Q: How can a small protein grip a β-sheet surface that offers both greasy side chains, which need covering, and backbone groups, which need hydrogen-bond partners? That is the problem at this site on a 4'-phosphopantetheinyl transferase domain-containing protein from Nostocales.

Target: MTTIVQSVRSQKEANKSTKTEPSSTPLFSSESTQKVQIKWLDSGKPILEGLESQQVEVSLSHDDRFCLCVVGRGPQGCDIVAVNHRSQADWMSLFSSDRQFLLNQLIATGYESLDIAGTRLWAAIEALRKAFDTKDISLSIDSQQEDTILFQGQAAGKELYVMTFPVSFTKDSQRMVAAIVNKK

Starting 66-residue minibinder: MVLPPRVTLDPDEGDEAALELPGSGPIYLIAASADPPIDPDALLDRLVNDPEPPERRPGRRRRLAV

A model of the two together, with the target as the first chain:
Amino acid sequence: MTTIVQSVRSQKEANKSTKTEPSSTPLFSSESTQKVQIKWLDSGKPILEGLESQQVEVSLSHDDRFCLCVVGRGPQGCDIVAVNHRSQADWMSLFSSDRQFLLNQLIATGYESLDIAGTRLWAAIEALRKAFDTKDISLSIDSQQEDTILFQGQAAGKELYVMTFPVSFTKDSQRMVAAIVNKK
Amino acid sequence: MVLPPRVTLDPDEGDEAALELPGSGPIYLIAASADPPIDPDALLDRLVNDPEPPERRPGRRRRLAV
């Protein structure tokens, strides 16, 4: 399957190659460079300039050592978060009551510690906020395969998935969780 | 649904992983350590405009099964 960015680039290249100009440059000639330019909104969200009408969007999350980037049509959201220790009280204070219930469900599966579960839930929520710019988010566990958990959710009236999975370094004990919004 | 396996990267080798999942566009996960800090503008420009760049280090790009 061709990536959306590659597909758009190929379409622009094809349009360029079919252009036949017998003489001078027209006043409104659209000289597609083959480069897509990046515009950063005040919020920090990157925009692919010239692709807005095609609804090609991007989301980027990074720390000092990792970057997670997703590109696609429609709302895109991702987050990558380092697993840090917090007390149970501190974790619970970060979440509303329905999210506290979900956190307890994650812990009850017996597959992960409080710190991993809290980080996973935080990353999933942040990924949704990036994709839809809303705090009105609901999530539930859809399925689990080893250390990967798929959440089913709703944001901005749309049903969707959030895929969450661990990322680690060789020779380093620091654990990370990645979260990616995915369409149903 | 088939989900990706656990991802482990070596920042000293400048590892990159790319995934393709049903219902999403390309997903890139990049480790960078001990080299220049991640420059998000330059990185995003590379990923969008040169999705298969010349490797500065051999053999570290991986496609993950989905």

A: The starting binder lays strands against the target's strands and a helix near target Trp40. All structures and binding outcomes here are computed, not measured. Each mutant is compared with the parent, the best design so far. Edited residues are the binder's, and the partners they touch are the target's.

Q: What does G23Q do? Gly23 sits in a loop, grazing target Asn182 and Lys183.

A: Predicted binding is stronger, and this mutant becomes the parent. Gln23 has no steady partner, but the binder shifts and its Leu3 gains target Gln144, Gln145 and Leu150, while some hydrogen bonds are lost. Any benefit seems indirect.

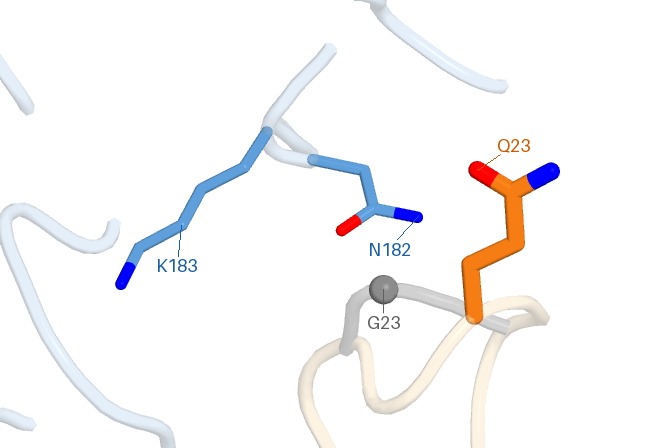
G23Q near target Asn182 and Lys183, with the old side chain gray, the new one orange and target residues blue. Only one of the repeated predictions is pictured each time, with dashes for its possible hydrogen bonds; the description keeps to bonds found in a majority of the models.

Q: And Y28R? Tyr28, on the third strand, rests against target Leu68, Phe165 and Ile180.

A: Predicted binding is far weaker. No reliable pose emerges, probably because this hydrophobic patch accommodates a charge poorly.

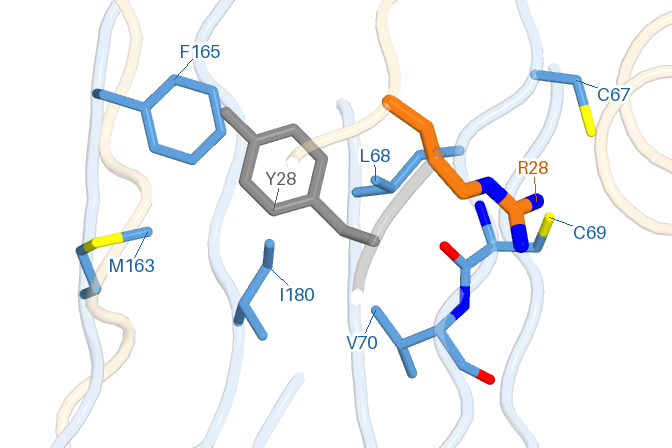
Y28R laid onto the parent's pose, near target Leu68, Phe165 and Ile180.

Q: What about L9M+A32T+D41F? Leu9 pairs with the target's backbone and touches Val167 and Phe169, Ala32 meets Phe66 and Phe169, and helical Asp41 hydrogen-bonds to Trp40.

A: The result is much weaker predicted binding. Met9 keeps the pairing but loses Val167, Thr32 leaves both rings, and Phe41 touches Trp40 without the hydrogen bond. Lost hydrophobic cover may matter, though no edit is isolated.

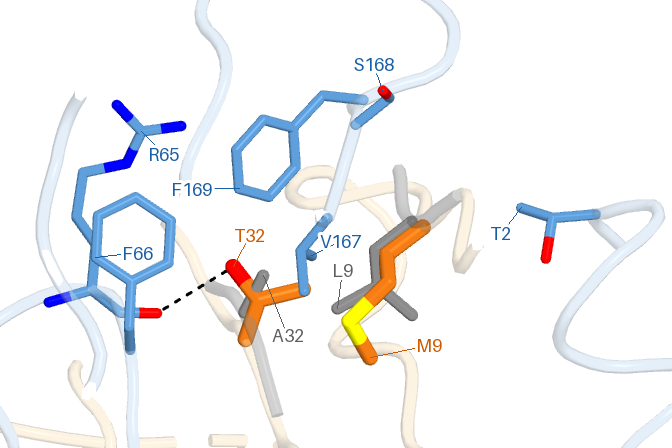
L9M and A32T with target Phe66, Val167 and Phe169.

Q: How does E20D+Y28F+A32G fare? Glu20, on the second strand, hydrogen-bonds to the backbone of target Thr3; Tyr28 and Ala32 sit as before.

A: Predicted binding is far weaker here too. Asp20 loses that bond, Phe28 still covers its patch, and Gly32 only skims Phe66 and Phe169. Removing alanine's methyl group is one plausible cause.

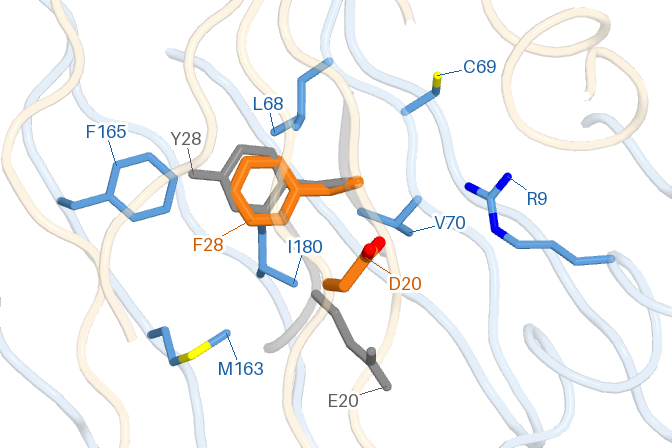
Y28F and E20D, with target Leu68, Phe165 and Ile180.

Q: And D12G+D41T? Loop residue Asp12 brushes target Lys171, and Asp41 bonds to Trp40.

A: This pair gives weaker predicted binding. Gly12 has no lasting contact, and Thr41 touches Trp40 without hydrogen bonding. Either change could be responsible.

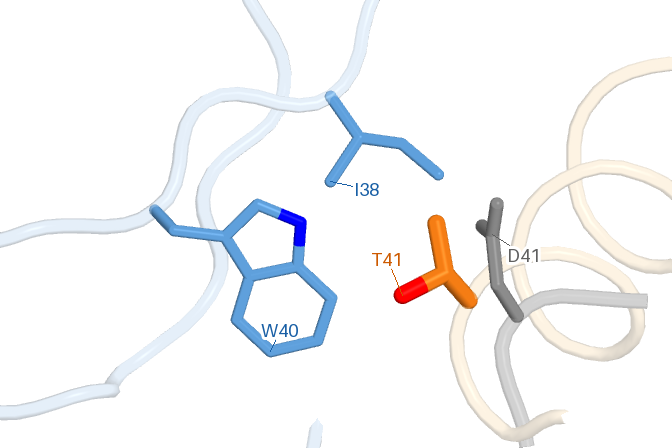
D41T beside target Ile38 and Trp40.

Q: What happens with D10N+I38K+L47K? Asp10 hydrogen-bonds to target Thr170 and forms a salt bridge with Lys171. Ile38 covers Phe66 and Cys67, and helical Leu47 covers Cys69, Val70 and Val71.

A: Predicted binding is much weaker, with no dependable pose. Two lysines on nonpolar surfaces and the loss of an acid could each contribute.

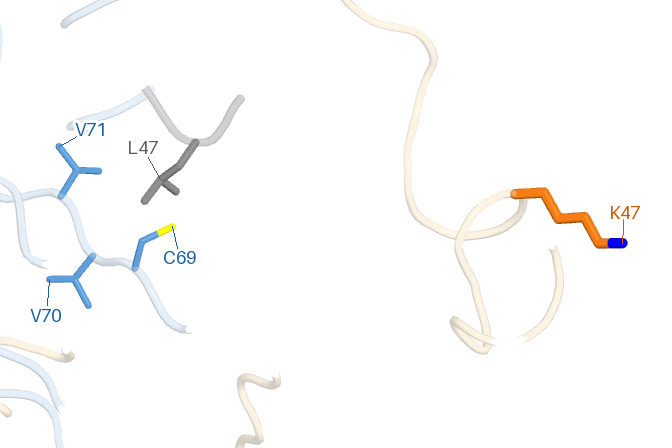
L47K laid onto the parent's pose, by target Cys69, Val70 and Val71.

Q: What of D10R alone, at that same loop contact with target Thr170 and Lys171?

A: The single edit makes predicted binding far weaker. Arg10 hardly reaches Thr170, the salt bridge is gone, and the binder shifts. Target Lys171 likely favors a negative neighbor.

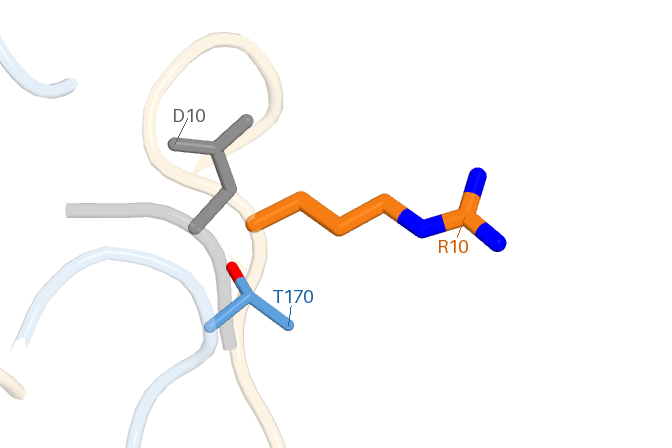
D10R near target Thr170, with the old binder laid onto the new pose.

Q: And I27V+D41R? Ile27 pairs with the backbone of target Val71 and touches Ile4 and Val5; Asp41 still bonds to Trp40.

A: Predicted binding is stronger, and both edits enter the parent. Val27 keeps the pairing and Ile4, Arg41 lies against Trp40, and binder Leu29 gains target Cys69. Arginine may make a cation–π interaction with the ring, but the credit cannot be divided.

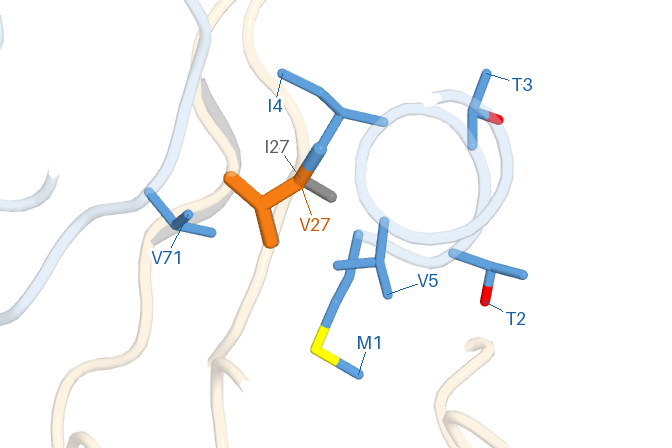
I27V with target Ile4, Val5 and Val71.

Q: What does P26I+I30V+R62Y do? On the third strand, Pro26 touches target Asn182, and Ile30 touches Leu68 and Phe165. Arg62 has no steady partner.

A: It comes out weaker in predicted binding. Ile26 pairs with Val71 and reaches Met1 and Thr3, Val30 pairs with Cys67 but loses its packing, and Tyr62 stays free. Binder Tyr28 also leaves target Leu68, suggesting a poorer strand fit.

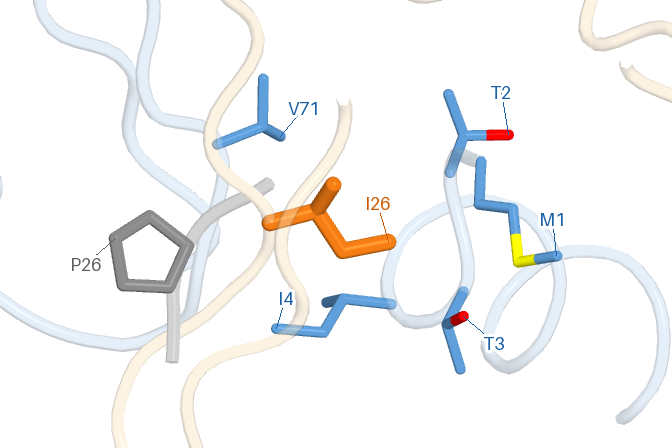
P26I near target Met1, Thr3 and Val71, with the old binder laid onto the new pose.

Q: How about D12W+L44V? Asp12 grazes target Lys171, while helical Leu44 nestles among Ile38, Trp40, Pro46, Val58 and Cys69.

A: Far weaker binding is predicted. Trp12 finds no steady partner, and Val44 gains Leu60 but loses Ile38, Pro46 and Val58. Valine may be too short for this pocket, although the two edits are not separated.

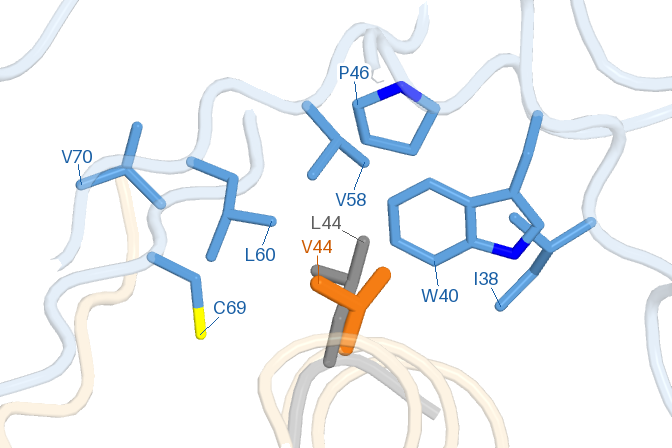
L44V among target Ile38, Trp40, Pro46, Val58, Leu60 and Cys69.

Q: And T8R+L47M? Thr8, on the first strand, lightly touches target Ser168 and Thr170; Leu47 spans Cys69 to Val71.

A: Predicted binding is weaker. Arg8 leans on Thr170, Met47 loses Val70, and the pose moves. Leucine's branched shape may fit better, if that edit is the cause.

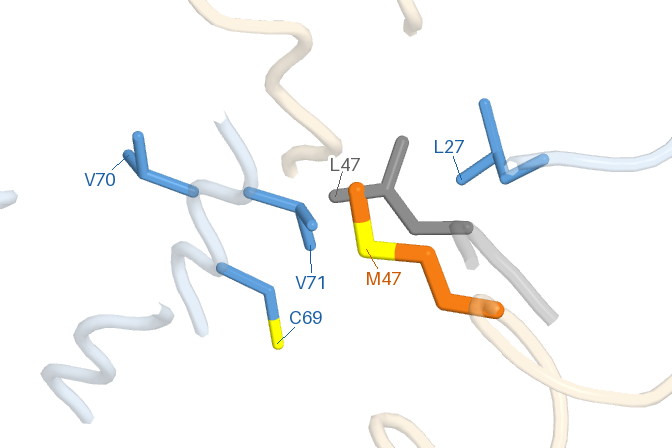
L47M with target Cys69, Val70 and Val71.

Q: What about R41Y+P51E? Arg41 lies on target Trp40, and loop residue Pro51 has no stable contact.

A: These edits leave predicted binding weaker. Tyr41 still touches Trp40, and Glu51 gains a salt bridge to Lys35, but binder Leu3 and Arg6 lose packing. The new bridge apparently cannot offset the other changes.

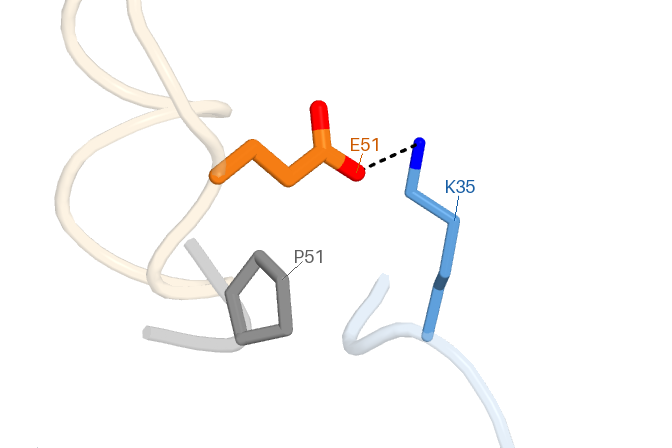
P51E near target Lys35, with the old binder laid onto the new pose.

Q: And P5I+E20Q+P51V? Loop residue Pro5 skims target Thr148, Glu20 now just brushes Thr3 and Ile4, and Pro51 is free.

A: Stronger binding is predicted, so all three join the parent. Ile5 hydrogen-bonds through its backbone to Thr148 and covers Met163 and Phe165. Gln20 has no steady partner, and Val51 grazes Lys35. Binder Val2 takes over from Leu3 at target Gln144 and Gln145. Ile5 is a plausible contributor, though never tested alone.

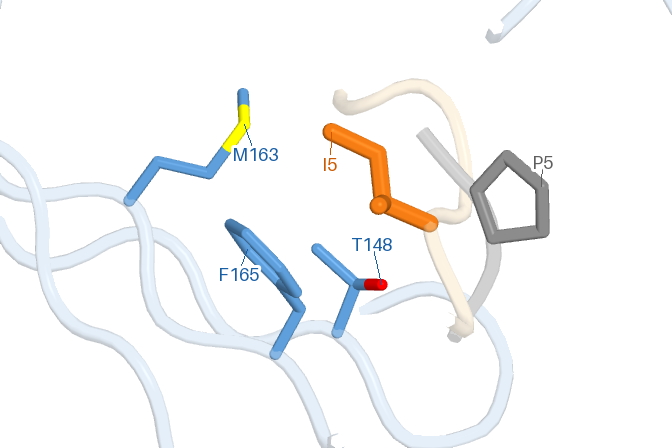
P5I with target Thr148, Met163 and Phe165.

Q: What does P26I+I30V do in this parent? Pro26 still touches target Asn182, and Ile30 still covers Leu68 and Phe165.

A: Predicted binding is far weaker. Both new residues make only backbone bonds, to Val71 and Cys67, and binder Tyr28 loses target Leu68 and Phe165. As before, the pair seems to unseat the strand.

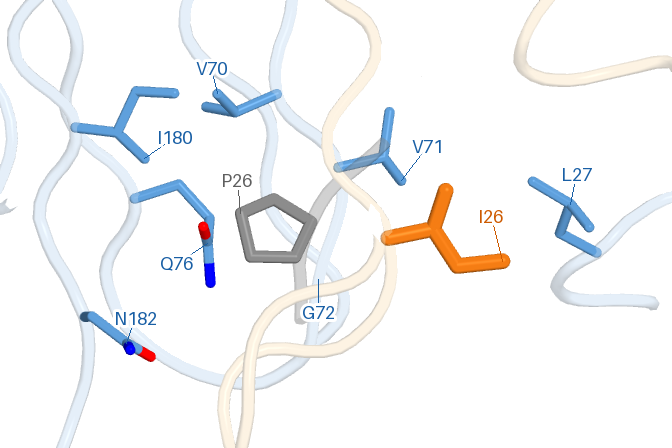
P26I with target Val71, Ile180 and Asn182.

Q: And V7I+Q20E? Val7, on the first strand, covers target Phe165 and Val167 and pairs with Pro166 and Ser168. Gln20 has no steady partner.

A: The mutant is weaker in predicted binding. Ile7 keeps its packing but loses the Pro166 backbone bond, and Glu20 only brushes Thr2 and Thr3. Extra bulk may disturb the pairing, though the restored charge could also matter.

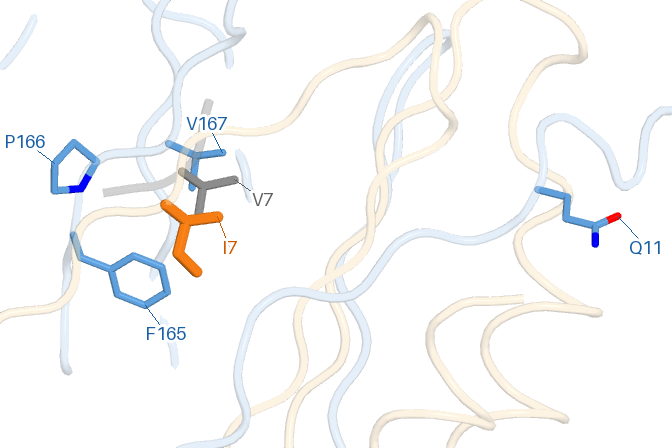
V7I with target Phe165, Pro166 and Val167.

Q: Which design is best overall?

A: The one carrying P5I+E20Q+G23Q+I27V+D41R+P51V. Its modelled interface is confident, and its predicted binding is far stronger than the start's.

Final sequence: MVLPIRVTLDPDEGDEAALQLPQSGPVYLIAASADPPIDPRALLDRLVNDVEPPERRPGRRRRLAV

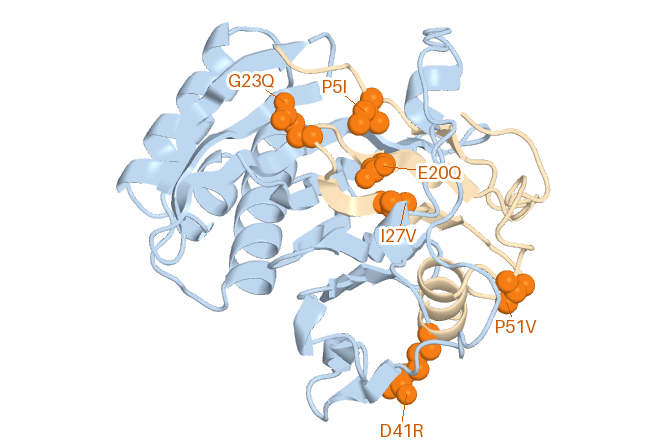
The final complex, with the target pale blue, the binder pale orange and side chains changed from the start as orange spheres.

Q: What does this target want from a binder?

A: The predictions favor backbone pairing along two stretches: binder Val7 and Leu9 with target Pro166 to Thr170, and binder Val27 to Ser33 with target Arg65 to Val71. Between them, binder Ile5, Val7, Tyr28 and Ile30 supply hydrophobic cover around target Phe165, and little Ala32 fits against target Phe169.

On and near the binder's helix, they favor nonpolar Ile38, leucines at 44 and 47, and Arg41 against target Trp40. Binder position 10 prefers an acid facing target Lys171.

They disfavor charges on the hydrophobic patches, a positive residue at binder position 10, and the combination P26I+I30V. Shortening well-packed side chains also looks risky, though that evidence comes from edits made together.